Biochemist: The target is a glucosamine-6-phosphate isomerase/6-phosphogluconolactonase family protein from Bacillales.

Target sequence: MSIKLEVISNLDELYTRGMELFKEAKENGAKTFGLATGGTMIPLYEKICASDLDFSTCESFNLDEYVGLPATHTESYVSFMKKHLFNQKPFAKSTLPNGEAKDAKAEAKAYEQKLQATTLDFQLLGIGENGHIGFNEPGTPFDAPTHVVTLTESTREANARFFHSINEVPTEAITMGISSILRAKQIVLIAVGEKKRAALEAFIHGEKTIDVPVTALQEHANVIVLTDLTI

Starting minibinder: MEWRGSPEQRRLYEEALRVLAELKGRDPEAYRRLVHAVAVLVAALSTERRSPRLDEALERAVAEIEELVAEILA

Predicted starting complex, target first:
Amino acid sequence: MSIKLEVISNLDELYTRGMELFKEAKENGAKTFGLATGGTMIPLYEKICASDLDFSTCESFNLDEYVGLPATHTESYVSFMKKHLFNQKPFAKSTLPNGEAKDAKAEAKAYEQKLQATTLDFQLLGIGENGHIGFNEPGTPFDAPTHVVTLTESTREANARFFHSINEVPTEAITMGISSILRAKQIVLIAVGEKKRAALEAFIHGEKTIDVPVTALQEHANVIVLTDLTI
Amino acid sequence: MEWRGSPEQRRLYEEALRVLAELKGRDPEAYRRLVHAVAVLVAALSTERRSPRLDEALERAVAEIEELVAEILA
């Protein structure tokens, strides 16, 4: 197990450290970055946008995207990335799963093929309370590639504040699988707040199990964890 | 966390968290067992579409937590 746990109680310092990890990766030759959405990432992207980082010679791949939302929809992950990162820090090429694809399963396979055709140098991850990474929920096989998932009611409820009603929240997403994530050369996992404690403790101190998806990262040779939790 | 467990499971979870705090650094094997069981409990109770495997894991996790909490608090 090659996990480097960095406990930083001050969140501004935590997110500054997150930005520094992007800078260090670029200095060490990283060209292809796996990126995540979500509230946890907003302060990180603010630090990155305020920095002198330049991704204009780099490529990005996002973990996931909703099925059934136009890319221009304010709640698409394409729109999230434009708003919070890409408009200020553009990449030479940014790729997300195509949420508008007529055949979402075919799109998931095509996305996986794109991922396998490149070397993913750096993967940014958040973590769910139940241990999910991306949309890989408890029970997802560790060998799962990029695939279509049906969103749980709890996931849809967590996202519902961004829509007029729960009925407008997408019911499916395309997500990088656990095997897709594990192919990254370096993984940086950010876990902030007490709601993340059980999953994070299982990752650091527990045994690998498909019942807690983040524990799959115990197989990885290069994981850095940033957290405000004493573990 | 959206709690999907019974009031009894919630009480057990809260008791387990208190016992974990007492075990840390004092009994590594019991700590590891309880951490694992608590994580499975949280994962299962935060998941709407549980497979039969996850349902069985939940049952084992509840039983393990009950055993450890009773043993340590006895």

Structural biologist: Every structure and binding effect here is a prediction, not a measurement.

Biochemist: What does V40K do? Val40, in the binder's second helix, only grazes target Val212.

Structural biologist: The calculation strongly disfavors it and finds no reliable bound arrangement. A long, charged lysine may be hard to accommodate beside that nonpolar valine.

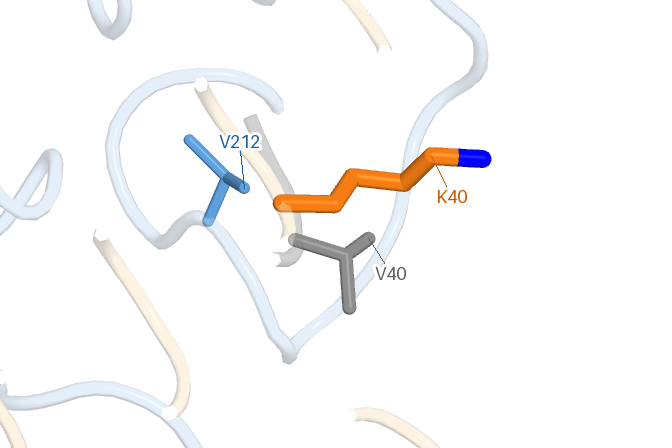
V40K near target Val212, with the old side chain gray, the new one orange and target residues blue. Here and below, any dashes link polar atoms that lie close in one sampled model; the text follows the consensus of the predictions, so the two can differ.

Biochemist: And A39G+S46T, on the same helix? Ala39 rests against target Ala202, and Ser46 against target Asn130.

Structural biologist: This mutant is strongly favored and becomes the running best. Gly39 lightly brushes target Ala198, Ala202 and Val212, Thr46 meets target Glu129, and binder His36 gains a hydrogen bond to the target's Glu207 backbone. Losing a methyl at 39 may let the helix settle closer, but neither swap can be credited alone.

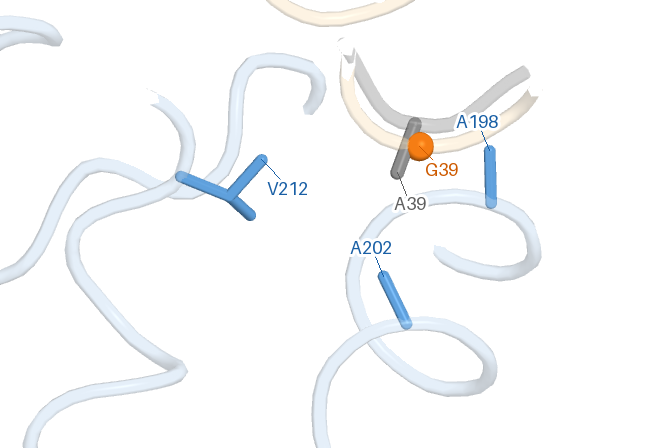
A39G with target Ala198, Ala202 and Val212.

Biochemist: What about G39Y+A43G? Gly39 has those light contacts, and Ala43 leans on target Asn130.

Structural biologist: The pair is strongly disfavored, with no convincing placement on the target. Tyrosine probably lacks room, while glycine at 43 may weaken packing and loosen the helix.

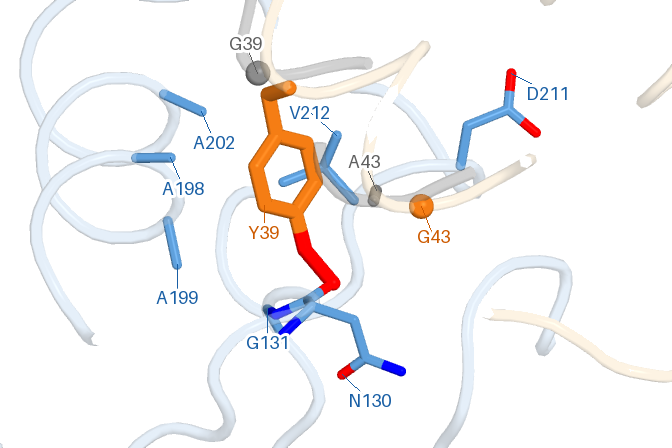
G39Y+A43G with target residues including Asn130, Ala198, Ala202 and Val212.

Biochemist: Binder loop residue Glu48 touches target Thr152 and hydrogen-bonds to Ser154 and the Glu153 backbone. How does E48R fare?

Structural biologist: It is disfavored. Arginine touches target Ser154 and forms a salt bridge with Glu157, which apparently cannot repay the lost hydrogen bonds.

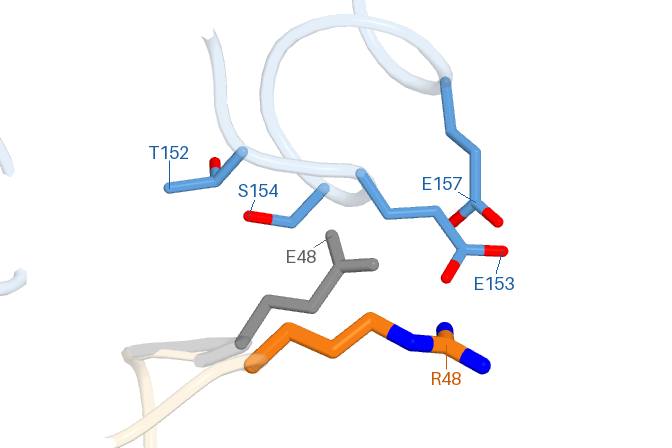
E48R with target Thr152, Glu153, Ser154 and Glu157.

Biochemist: And R4V? Arg4, in the binder's opening loop, just reaches target Ser154.

Structural biologist: The calculation is indifferent, so Arg4 stays. Valine makes no lasting contact, and despite small packing shifts elsewhere, the position seems peripheral.

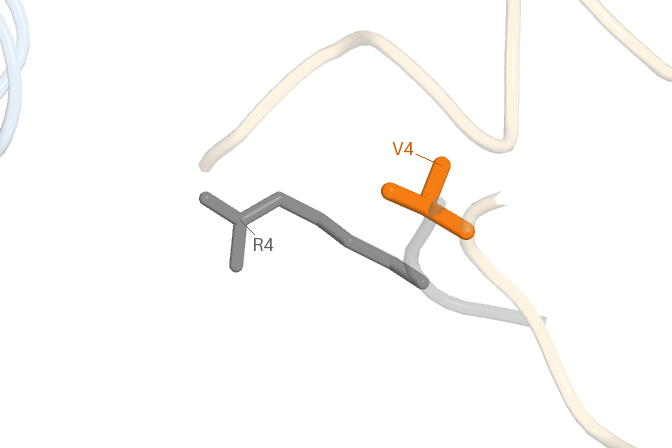
R4V, with the old binder overlaid on the new pose and no target residue close enough to draw.

Biochemist: Take H36F+T47L. Besides its backbone bond, His36 lies against target Glu207 and Thr209, while binder loop residue Thr47 hydrogen-bonds to target Asn130.

Structural biologist: Together they are strongly disfavored, and no dependable complex emerges. Neither new side chain can make those hydrogen bonds, though which loss matters more is unclear.

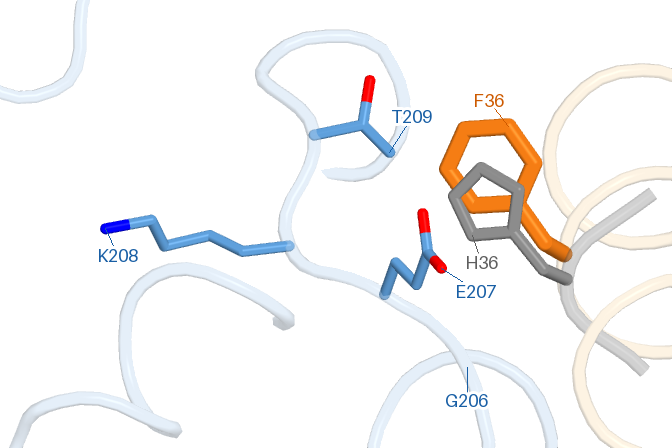
H36F beside target residues Gly206 through Thr209.

Biochemist: What of E48T+R53K? Glu48 holds the target around Ser154, and Arg53, in the binder's third helix, contacts target Ile210 and forms a salt bridge with Asp211.

Structural biologist: The calculation strongly disfavors this mutant. Thr48 keeps only Ser154 as a partner, and Lys53 has no steady one. Loosening both attachments at once may be the cost.

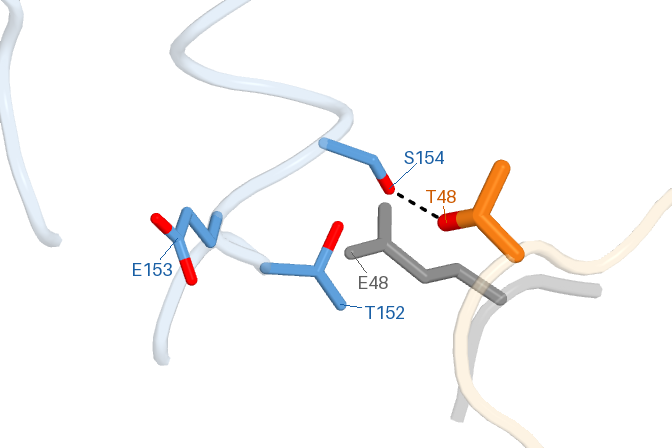
E48T with target Thr152, Glu153 and Ser154.

Biochemist: The binder's terminal Met1 lies against target Glu129 and Asn130. What happens with M1R?

Structural biologist: It comes out about even and is not kept. Arginine finds no stable contact, suggesting that the methionine's packing contributes little.

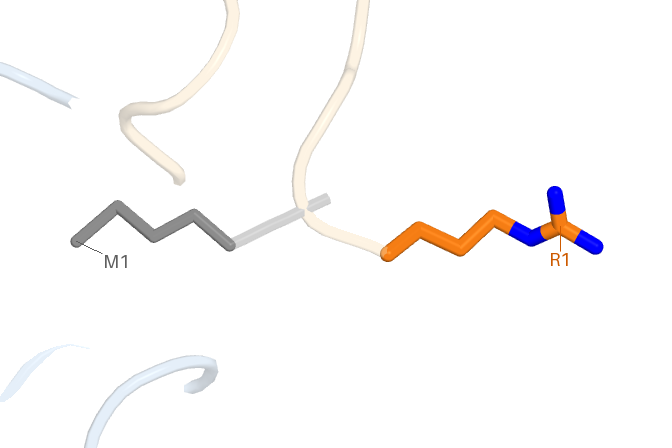
M1R, with the old binder overlaid on the new pose and no target residue near enough to show.

Biochemist: And Y31L? Tyr31, in the second helix, sits against target His205.

Structural biologist: That swap is favored and joins the running best. Leucine still meets His205. Binder Met1 gains contact with target His132, and binder Leu20 with target Glu201, although binder Lys24 loses its hydrogen bond to target Ile231 and nears the like-charged Arg197. The smaller side chain may let the binder seat more snugly.

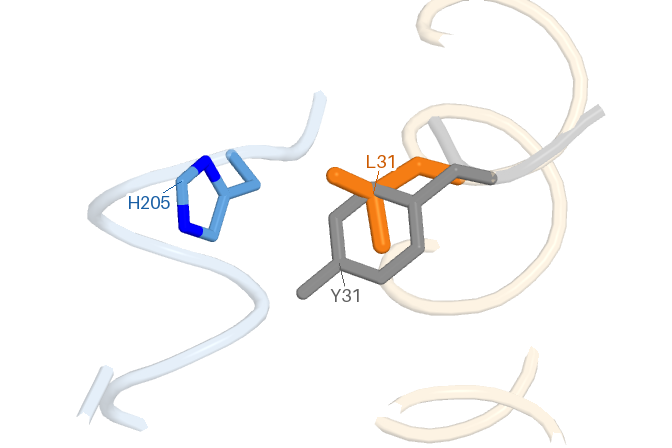
Y31L beside target His205.

Biochemist: How about T46S+R49G? Thr46 touches target Glu129, and binder loop residue Arg49 rests on target Thr150, hydrogen-bonding to its backbone.

Structural biologist: It is strongly disfavored. Ser46 returns to target Asn130, Gly49 holds nothing, and binder Met1 and Leu20 lose contacts. The missing methyl, the lost arginine or a floppier loop could each be responsible.

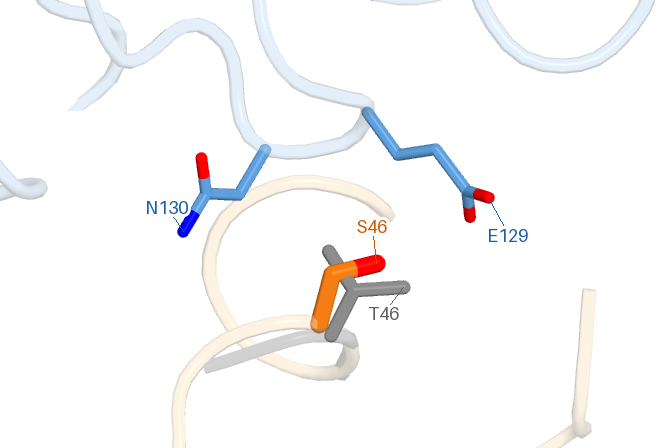
T46S with target Glu129 and Asn130.

Biochemist: Val35, in the binder's second helix, contacts target Glu201, Ala202 and His205. What does V35A do?

Structural biologist: The calculation favors it, so it is carried forward. Alanine retains Glu201 and His205, and binder Val38 now reaches target Ala198. Less bulk plausibly lets the two helices approach, and alanine also suits a helix better than valine.

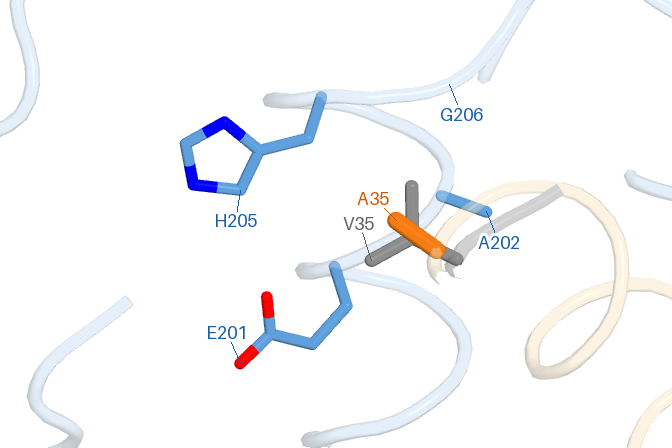
V35A with target Glu201, Ala202, His205 and Gly206.

Biochemist: And L17F, in the first helix, where Leu17 leans on target Arg197?

Structural biologist: This one is disfavored. Phenylalanine still meets Arg197, but binder Tyr13 and Val38 both lose target Ala198, as though the ring props the binder away.

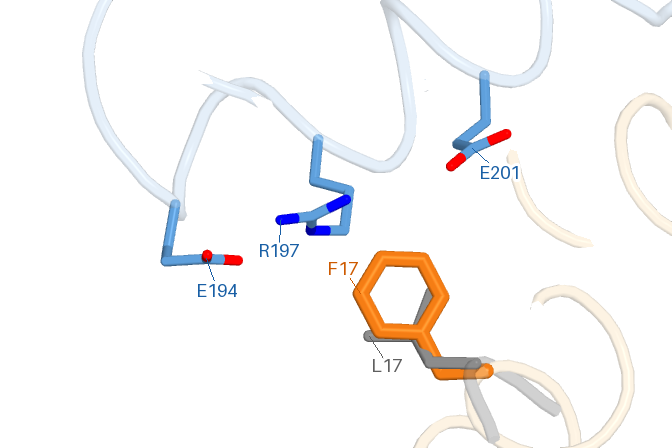
L17F with target Glu194, Arg197 and Glu201.

Biochemist: What about G39W alone? Gly39 still skims target Ala198, Ala202 and Val212.

Structural biologist: It is strongly disfavored, leaving no credible binding mode. As with the tyrosine-containing mutant, the likely trouble is a large ring where there is little space.

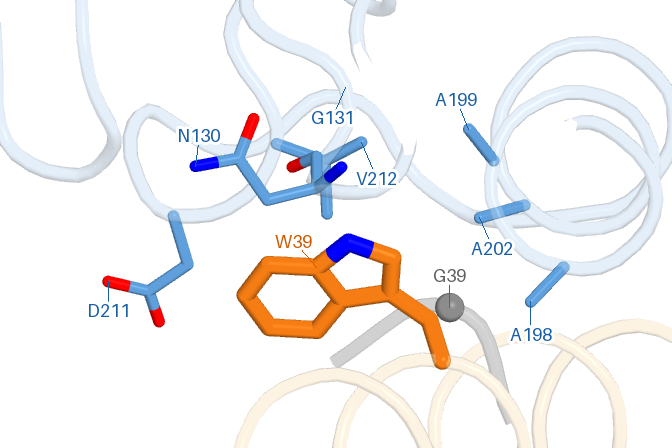
G39W with target residues including Ala198, Ala202 and Val212.

Biochemist: Met1 now touches target Glu129, Asn130 and His132. How does M1L compare?

Structural biologist: It is neither favored nor disfavored, and methionine stays. Leucine keeps Glu129 and Asn130 but not His132, again suggesting a tolerant terminus.

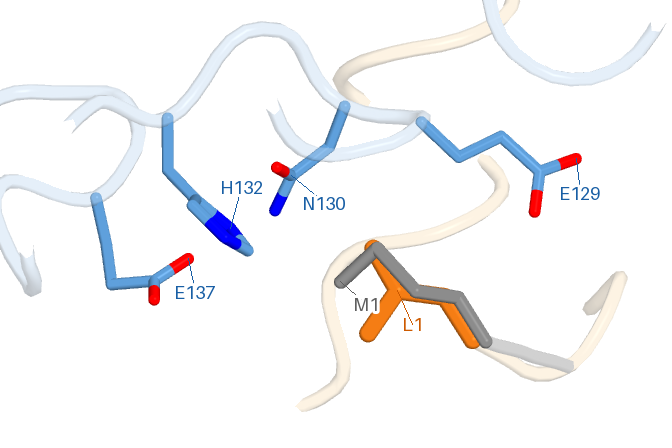
M1L with target Glu129, Asn130, His132 and Glu137.

Biochemist: And R53K by itself, given Arg53's contacts with target Ile210 and Asp211?

Structural biologist: The calculation sees little difference, so Arg53 remains. Lysine loses both contacts, which therefore seem dispensable. That points to E48T, or the combination, in the earlier double mutant, although the running best has changed since.

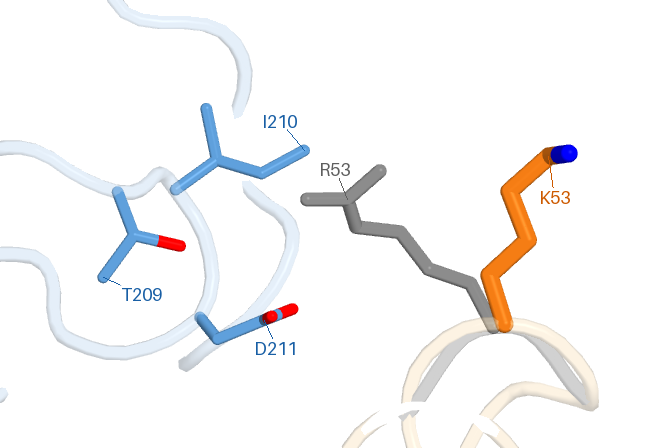
R53K with target Thr209, Ile210 and Asp211.

Biochemist: Arg32, in the binder's second helix, lies on target Gly206 and Glu207, forming a salt bridge with the latter. What does R32H do?

Structural biologist: The result is neutral, and the swap is not adopted. Histidine keeps the packing and hydrogen-bonds to the target's His205 backbone, perhaps offsetting the lost salt bridge.

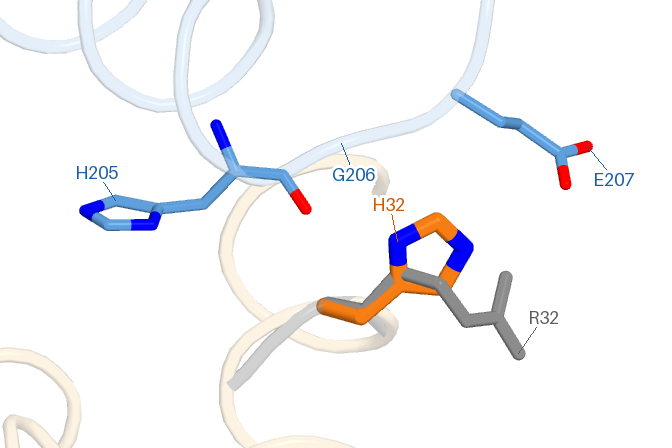
R32H with target His205, Gly206 and Glu207.

Biochemist: Which design is best overall?

Structural biologist: The one carrying Y31L+V35A+A39G+S46T. The calculation strongly favors it over the start and models its interface with confidence.

Final sequence: MEWRGSPEQRRLYEEALRVLAELKGRDPEALRRLAHAVGVLVAALTTERRSPRLDEALERAVAEIEELVAEILA

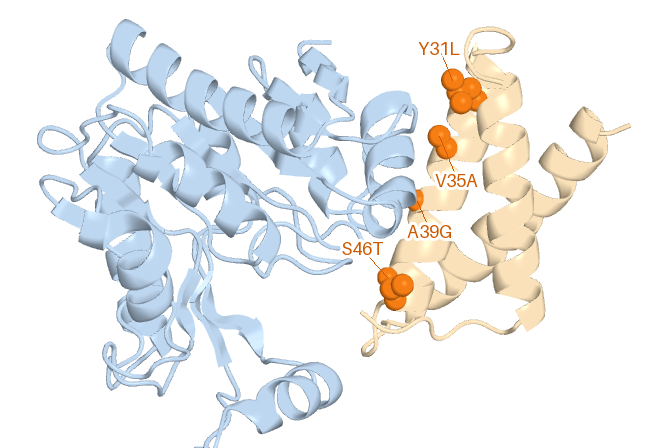
The whole final complex, with the target pale blue, the binder pale orange and side chains that differ from the start as orange spheres.

Biochemist: So what does this target want from a binder?

Structural biologist: The predictions favor a second helix with a compact face against target Ala198, Glu201, Ala202 and His205. That means leucine at binder position 31, alanine at 35 and glycine at 39, the glycine being favored in combination with threonine at 46. Binder Tyr13, Leu17, Leu20, Val38 and Val42 supply the surrounding packing.

They also favor keeping hydrogen bonds, most clearly from binder Glu48 to target Ser154. Binder His36, Thr47 and Arg49 may matter too, but their evidence comes only from paired swaps. Binder positions 1, 4, 32 and 53 tolerate the single swaps tried, and individual salt bridges appear to count for little. The predictions argue against large aromatic rings at 39, phenylalanine at 17, lysine at 40 and arginine at 48.